The target was the probable chemoreceptor glutamine deamidase CheD, from bacteria.

Target sequence: MSRPPLTVFLKPGELYFSAQPAVVSTLLGSCVAVTMFSRRKRIGAICHALLPSCRGEERCGERDELGGKYVECCVPMMLQELETRGVTRREIEAKVFGGADMFSVSVGGRAGVGTQNADIALKLLQEAGIRVVSQDLGGTSGRKLFFHTHTGEVFLKTLSKT

Starting nanobody, numbered sequentially along the chain: QLQLVESGGGLVQPGGSLRLSCEASGFTSEYSEWAWYRQAPGKQRELVAFINSGGGTLYADSVKGRFTISRDNAKNTVYLQMNSLRPEDTAIYYCAKLEITEDGEVELYWGKGTPVTVSS

Here is the predicted structure of the unmutated complex.
């Protein structure tokens, strides 16, 4: 009989890589979550990224402070963690969630942070040759998700405005 | 119920600075996002600055490099530092807060506004 998996709440700007089974939950507005999973190895990673790119930041590229903040940094970091453990890119199943524009009232014009986060996440995964097997992006609703690192399953609750 | 209270507006000469504050009373939330909007006479309300739950920001092109949005979660407060002010920045400035609760409630709140006048 297995122990219950760890329960982890992933804060904005954090990355989580699990060597052991965990259920990782997080809340998303304009931020995006990217999951990566290897079914063969039964291991996964998840990020909660805030912004698409670190260009213009003085400490851009410093892993400890900025690594989880930017989609541009999170995708390569998660990939490196999995590849170090013998996971190949072809076997990775990725999923992408979030990127809402929840301040849509009287907004016309520019793409918001949510759209930018979503767009760059999908672009980077495609450029890295990583298959995106599921996504739920954009819109005006927040999301709560639960990622099971040992199965790759993501359970999603869409949050309606009141 | 929930109140957003803006402060820090006023009259300032071109090239001057102001710092707006907006404090939310009675809130705790796992996830919140804030924005500043402004409305000049005869114009539609427009987004000035946005900050997400983790500090990610977005600015209108007209204020980039001059305005900085920031948040203090312990005080449940958002700020707008406005530097190098121009007459075109004259408007009523509104803060907005959006919260997500674990029960699935998404609530959007608006302040009553604080006037900013930039003139000689």
């Amino acid at each position: 009989m297995s122990r219950p998996p760890l329960t982890v709440f992933l804060k904005p700007g954090e990355l989580y890589f699990s060597a052991q089974p965990a259920v990782v939950s997080t809340l998303l507005g304009s931020c995006v979550a990217v999951t990566m999973f290897s079914r063969r190895k039964r291991i996964g990673a998840i990020c909660h990224a805030l912004l698409p790119s670190c260009r213009g930041e003085e400490r851009c590229g410093e892993r400890d402070e900025l690594g989880g903040k930017y989609v541009e940094c999170c995708v390569p970091m998660m990939l490196q963690e999995l590849e170090t453990r013998g996971v190949t890119r072809r076997e990775i199943e990725a999923k992408v969630f979030g990127g809402a524009d929840m301040f849509s009232v009287s907004v016309g014009g520019r793409a918001g942070v949510g759209t930018q986060n979503a767009d760059i996440a999908l672009k980077l995964l495609q450029e890295a040759g990583i298959r995106v097997v599921s996504q739920d992006l954009g819109g005006t609703s927040g999301r709560k998700l639960f990622f099971h690192t040992h199965t790759g399953e993501v359970f999603l609750k869409t949050l309606s405005k009141t | 119920q929930l109140q957003l209270v803006e402060s820090g507006g006023g009259l300032v000469q071109p090239g001057g600075s102001l710092r707006l504050s907006c404090e939310a009373s009675g809130f705790t939330s796992e996830y919140s996002e804030w924005a500043w909007y402004r409305q000049a006479p005869g114009k539609q309300r427009e987004l000035v600055a946005f900050i997400n739950s983790g500090g990610g920001t977005l600015y209108a092109d007209s204020v980039k490099g001059r305005f900085t949005i920031s948040r203090d979660n312990a005080k449940n407060t958002v700020y707008l530092q406005m530097n190098s002010l121009r007459p075109e920045d004259t408007a009523i400035y509104y803060c907005a807060k959006l919260e997500i609760t674990e029960d699935g409630e998404v609530e959007l709140y608006w302040g009553k506004g604080t006037p900013v006048t930039v003139s000689s």

All structures and binding effects described here were computed rather than measured, and they may be mistaken.

## Mutant 1: I100->Y

The swap I100->Y placed an aromatic ring in the binder's CDR3, where isoleucine had rested against the target's M102 and L159. Predicted binding was essentially unchanged, and the starting design remained the running best.

The tyrosine kept both contacts and also reached target G29. Meanwhile, binder Y31 gained a contact with target F9 but lost its packing against G29 and its hydrogen bonds to the backbone of G29 and S30. The gains and losses may have cancelled.

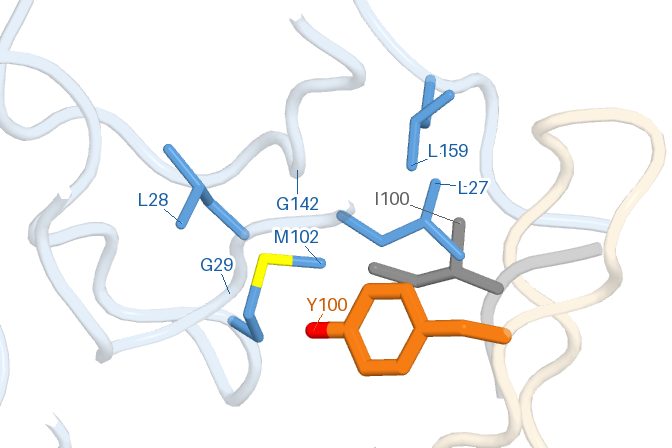
I100->Y near target G29, M102 and L159, with the old side chain in gray, the new one in orange and target residues in blue. Dashes in these pictures mark polar contacts in a single prediction; the discussion ignores those that don't recur across predictions.

## Mutant 2: F50->R

In CDR2, F50->R exchanged a ring that lay against target F103 and V113 for a long, charged side chain. The mutant was predicted to bind far more weakly than the running best and was set aside.

The complex could not be modelled with confidence, so the arginine's contacts were unknown. Removing a hydrophobic surface and putting a charge beside two nonpolar target residues probably disrupted a central part of the interface.

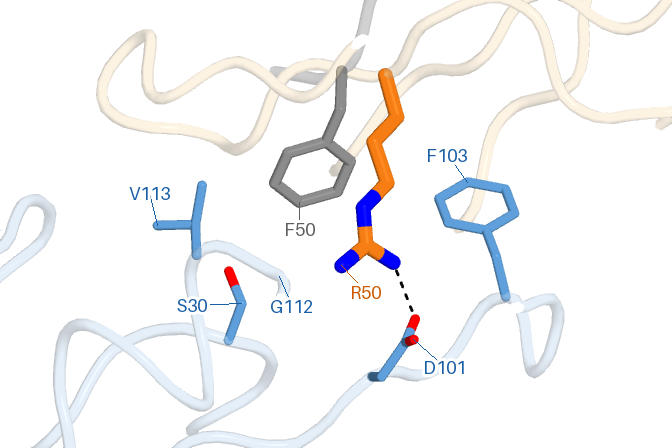
F50->R with target S30, D101, F103 and V113.

## Mutant 3: W34->L

W34 in CDR1 only grazed target F103, and W34->L made it smaller. The mutant performed about as well in silico as the running best and was not adopted.

Leucine was just as marginal to F103, and binder E105 lost its contact with target T162. The large ring seemed to contribute little directly to recognition.

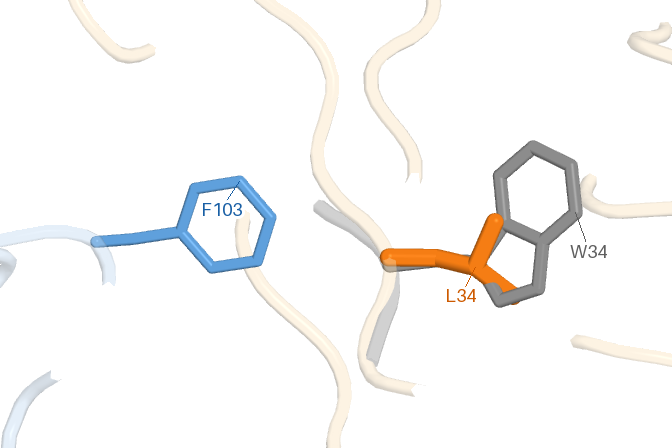
W34->L beside target F103.

## Mutant 4: S53->D

S53->D added a negative charge to CDR2, at a serine lying just within reach of target P12 and C31. No appreciable change in binding was predicted, so the serine stayed.

Aspartate made fuller contact with P12, while binder E105 came away from target T162. A carboxylate is a poor match for proline's nonpolar ring, which may explain why the closer approach brought no benefit.

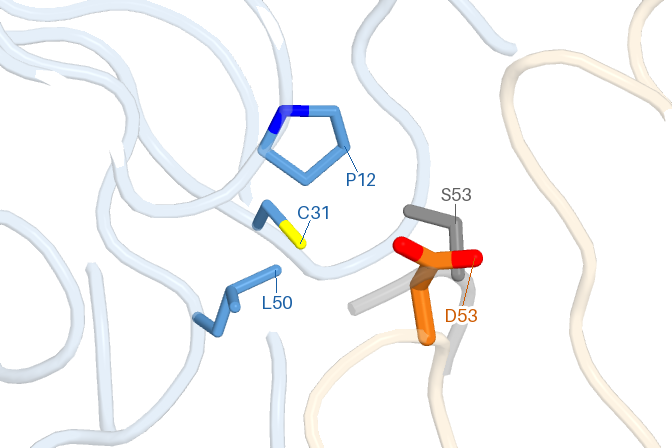
S53->D with target P12, C31 and L50.

## Mutant 5: E102->L

The CDR3 swap E102->L replaced a glutamate that made only a glancing contact with target K144. It was predicted to strengthen binding, and this mutant became the running best.

Leucine settled against target F9, and its backbone formed a hydrogen bond with K144. Elsewhere, binder F50 gained target V105 as a partner, and binder E105 lost target T162. The glutamate had formed no steady salt bridge with the lysine, so its charge was probably cheap to give up in return for a stretch of hydrocarbon against the F9 ring.

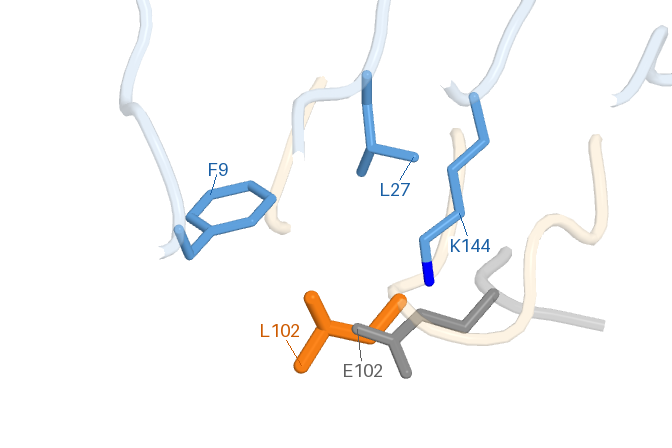
E102->L with target F9, L27 and K144.

## Mutant 6: L108->I

L108 in CDR3 was one of several binder residues surrounding target F103, and L108->I moved its branch point closer to the backbone. Expected binding stayed level with the running best, which kept its leucine.

Isoleucine maintained the F103 contact and added one with target K161. Either aliphatic shape appeared adequate beside the ring, and the extra contact made no evident difference.

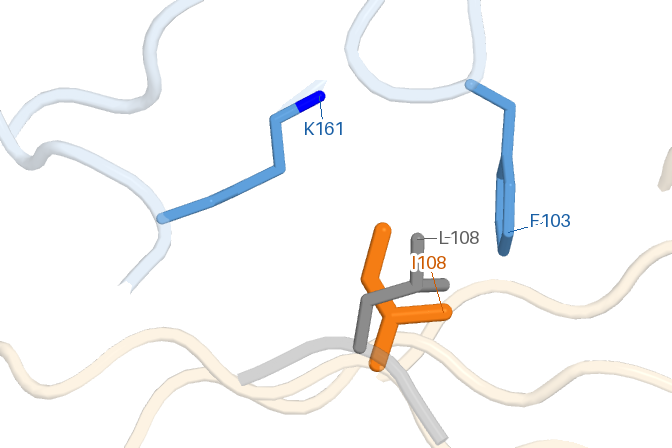
L108->I with target F103 and K161.

## Mutant 7: G56->R

G56->R introduced a large, positive side chain at a CDR2 glycine that lightly brushed target L51 and V113. This mutant underperformed the running best in silico and was dropped.

Arginine lay along target L51, P52 and V113 and hydrogen-bonded to Q116, while binder Y31 lost contact with target L28. The added contacts would not account for a decline. That loss, the cost of immobilizing arginine or a backbone shape better suited to glycine may have outweighed them.

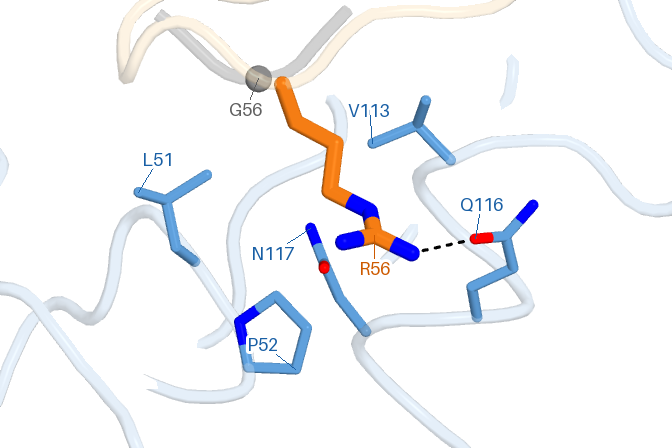
G56->R with target L51, P52, V113 and Q116.

## Mutant 8: G54->I

Another CDR2 glycine, at the fringe of target L50 and L51, received a branched hydrophobic side chain through G54->I. The result was expected to be a weaker binder, and the running best was retained.

Isoleucine met target L50 and K69. Binder Y31 picked up target F9 but gave up its packing against L28 and G29, along with its hydrogen bond to the G29 backbone. Bulk in CDR2 thus seemed to disturb the fit of neighboring CDR1.

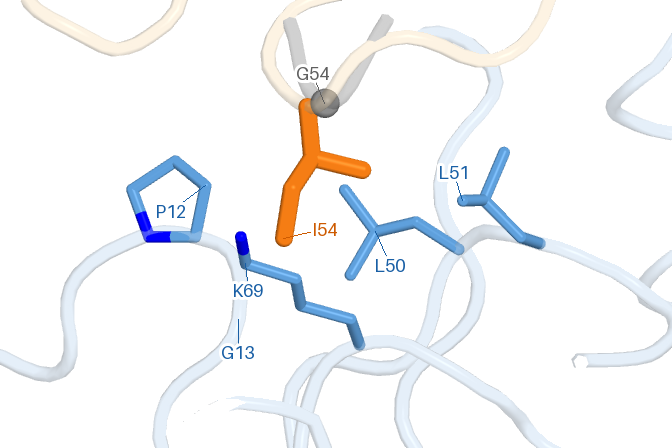
G54->I with target L50, L51 and K69.

## Mutant 9: T101->I

T101->I removed a hydroxyl from CDR3 and enlarged a side chain that had scarcely reached target L27. The swap was predicted to weaken binding and was not carried forward.

Isoleucine engaged L27 no better, and the only gain was a hydrogen bond between the backbones of binder V106 and target S160. These contacts did not explain the result.

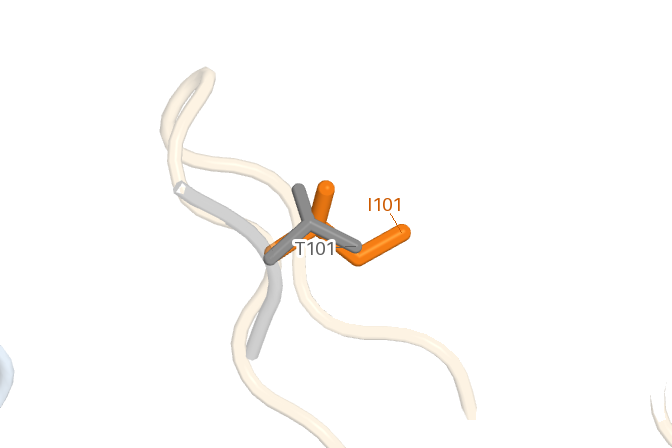
T101->I, with no target residue close enough to be drawn.

## Mutant 10: I100->L

In the running best, binder I100 touched target L27, M102 and L159. The swap I100->L changed its shape while preserving its size and hydrophobicity. Predicted to bind more tightly, the mutant became the running best, now carrying L100 and L102.

Leucine held all three partners and added target L28. Binder E33 shifted its packing from target F103 to M102, binder Y37 closed against F103, and binder V106 lost contact with M102. Branching farther from the backbone probably let the side chain fit this nonpolar patch more snugly.

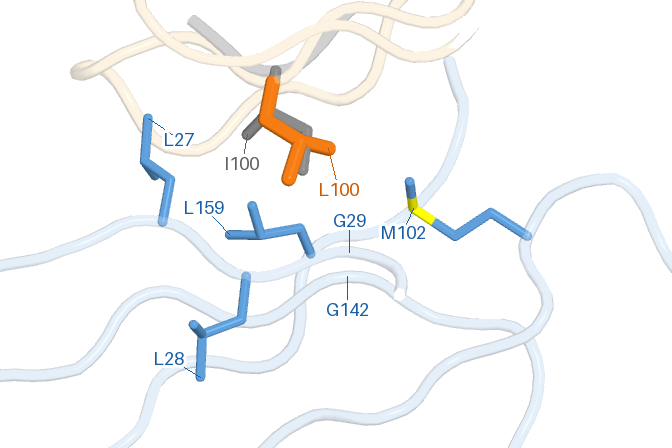
I100->L with target L27, L28, M102 and L159.

## Mutant 11: S53->L

S53->L put a nonpolar side chain on the CDR2 serine, which at this stage skimmed target P12, C31 and L50. The mutant outperformed the running best in silico and replaced it, adding L53 to the swaps already kept.

Leucine rested on P12, with no contact changes elsewhere. Aspartate had reached the same proline without a predicted gain, which suggested that the benefit came from covering the ring with a hydrophobic group.

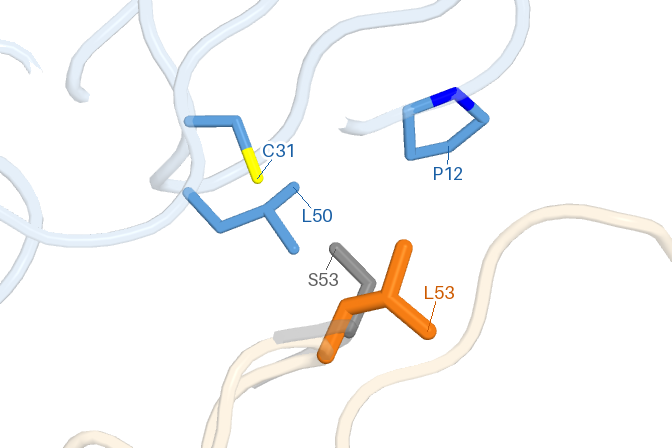
S53->L with target P12, C31 and L50.

## Mutant 12: L100->Y

L100->Y brought tyrosine back to binder position 100, this time replacing a leucine nestled among target L27, L28, M102 and L159. The mutant was expected to be a much weaker binder than the running best, so leucine remained.

Tyrosine lost all four contacts and lay only against target G29. Binder Y31 lost its own G29 contact and its hydrogen bonds to the backbone of target S30 and C31. In both mutants carrying Y100, the two tyrosines apparently competed for space at G29. The penalty here may have arisen because the ring replaced a better-fitting residue and also failed to keep the hydrophobic contacts.

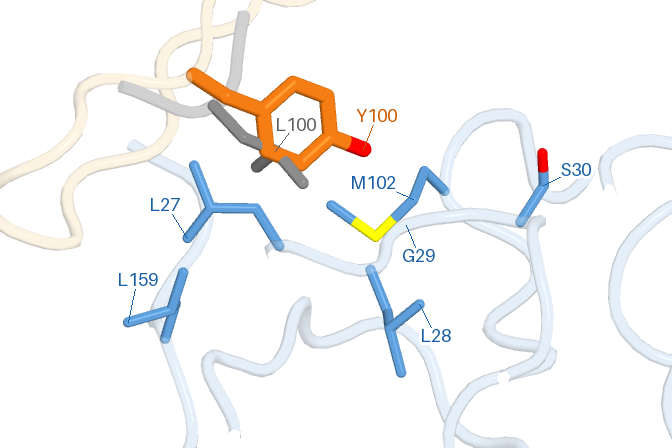
L100->Y with target L27, L28, G29, S30, M102 and L159.

## Mutant 13: E105->T

E105->T shortened and neutralized a CDR3 side chain that by now had only faint contact with target S160 and T162. It left predicted binding about where it was, and the running best stood.

Threonine found no consistent partner on the target. The position appeared peripheral, with little depending on its charge or length.

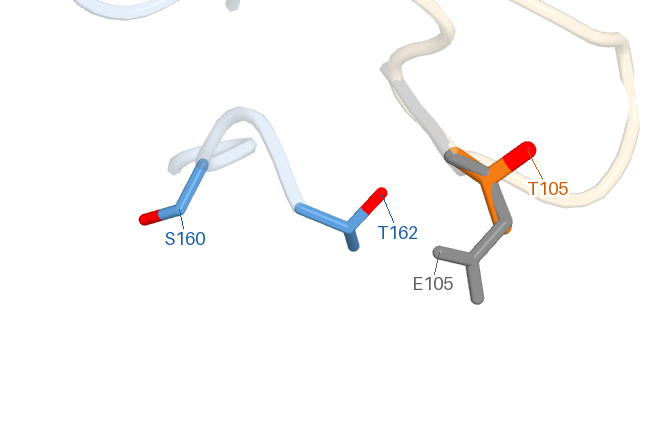
E105->T with target S160 and T162.

## Mutant 14: G104->M

G104 in CDR3 sat at the edge of target K157 and L159, and G104->M gave it a long, flexible side chain. The mutant was predicted to bind more weakly than the running best and was discarded.

Methionine spread across target K144, F146, K157 and L159, and binder V106 gained a backbone hydrogen bond with target S160. The new contacts offered no explanation for the decline. One possibility was that the loop needed glycine's conformational freedom to turn without strain.

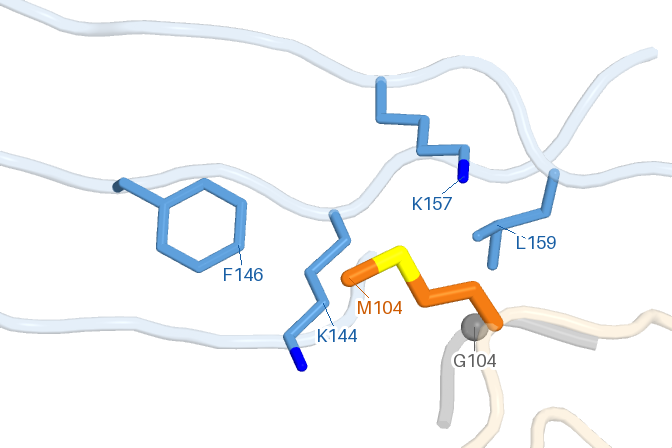
G104->M with target K144, F146, K157 and L159.

## Mutant 15: L58->I

The conservative swap L58->I altered a CDR2 residue that leaned on target V105. Mutant and running best were about even in silico, and L58 was kept.

Isoleucine preserved that contact and also touched target R110 and G112. Both isomers covered the valine, which was probably the main service of this position.

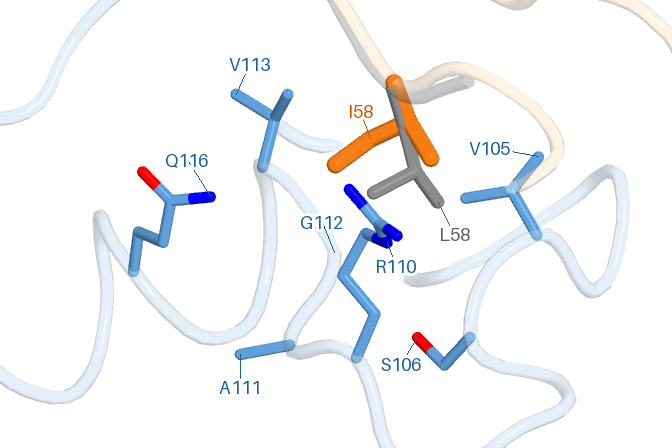
L58->I with target V105, R110 and G112.

## Mutant 16: L102->K

L102->K placed a positive charge where the binder's leucine lay against target F9 and hydrogen-bonded through its backbone to target K144. The swap was predicted to have little effect on binding, and the running best was unchanged.

Lysine preserved both interactions. Its methylene chain could plausibly stand in for leucine against the ring, and the backbone bond required no particular side-chain group. The earlier gain at this position therefore seemed to reflect these two interactions more than a need for an uncharged residue.

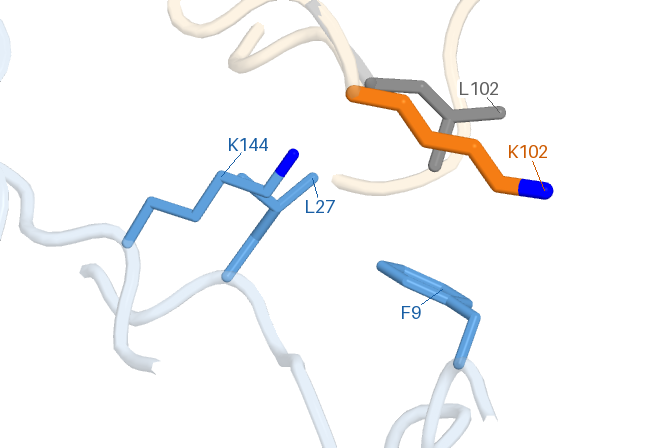
L102->K with target F9, L27 and K144.

## The best design and what CheD favors

The best design of the series combined S53->L, I100->L and E102->L, and it was expected to be a far stronger binder than the starting nanobody.

Final sequence: QLQLVESGGGLVQPGGSLRLSCEASGFTSEYSEWAWYRQAPGKQRELVAFINLGGGTLYADSVKGRFTISRDNAKNTVYLQMNSLRPEDTAIYYCAKLELTLDGEVELYWGKGTPVTVSS

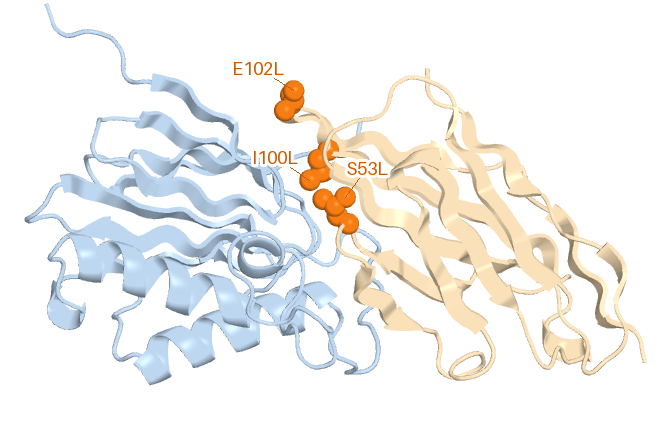
The whole final complex, with the target in pale blue, the binder in pale orange and the side chains that differ from the start as orange spheres.

The predictions favored a binder that enclosed the target's M102, F103 and V105 in nonpolar side chains. In the confidently modelled final complex, binder A35, Y37, F50, A96, L98 and L108 surrounded target F103, while binder L47, F50 and L58 covered target V105. Beside this core lay a polar network. Binder Y31 hydrogen-bonded to the target backbone from G29 to C31, and binder E33 and N52 bonded to target S30.

Around these anchors, the predictions preferred leucine at binder position 100 for the patch formed by target L27, L28, M102 and L159, and a hydrophobic residue at 53 for target P12. Binder position 102 was best served by a side chain able to lay hydrocarbon against target F9, whether leucine or lysine. Positions 58 and 108 accepted leucine or isoleucine, and 34 and 105 each tolerated the one swap tried.

The predictions disfavored arginine in place of binder F50, tyrosine in place of L100, isoleucine in place of T101, and the bulky replacements tried at G54, G56 and G104. Extra contacts alone did not ensure tighter predicted binding. The favored swaps added moderate hydrophobic packing while leaving the loop glycines and the hydrogen bonds of binder Y31 intact.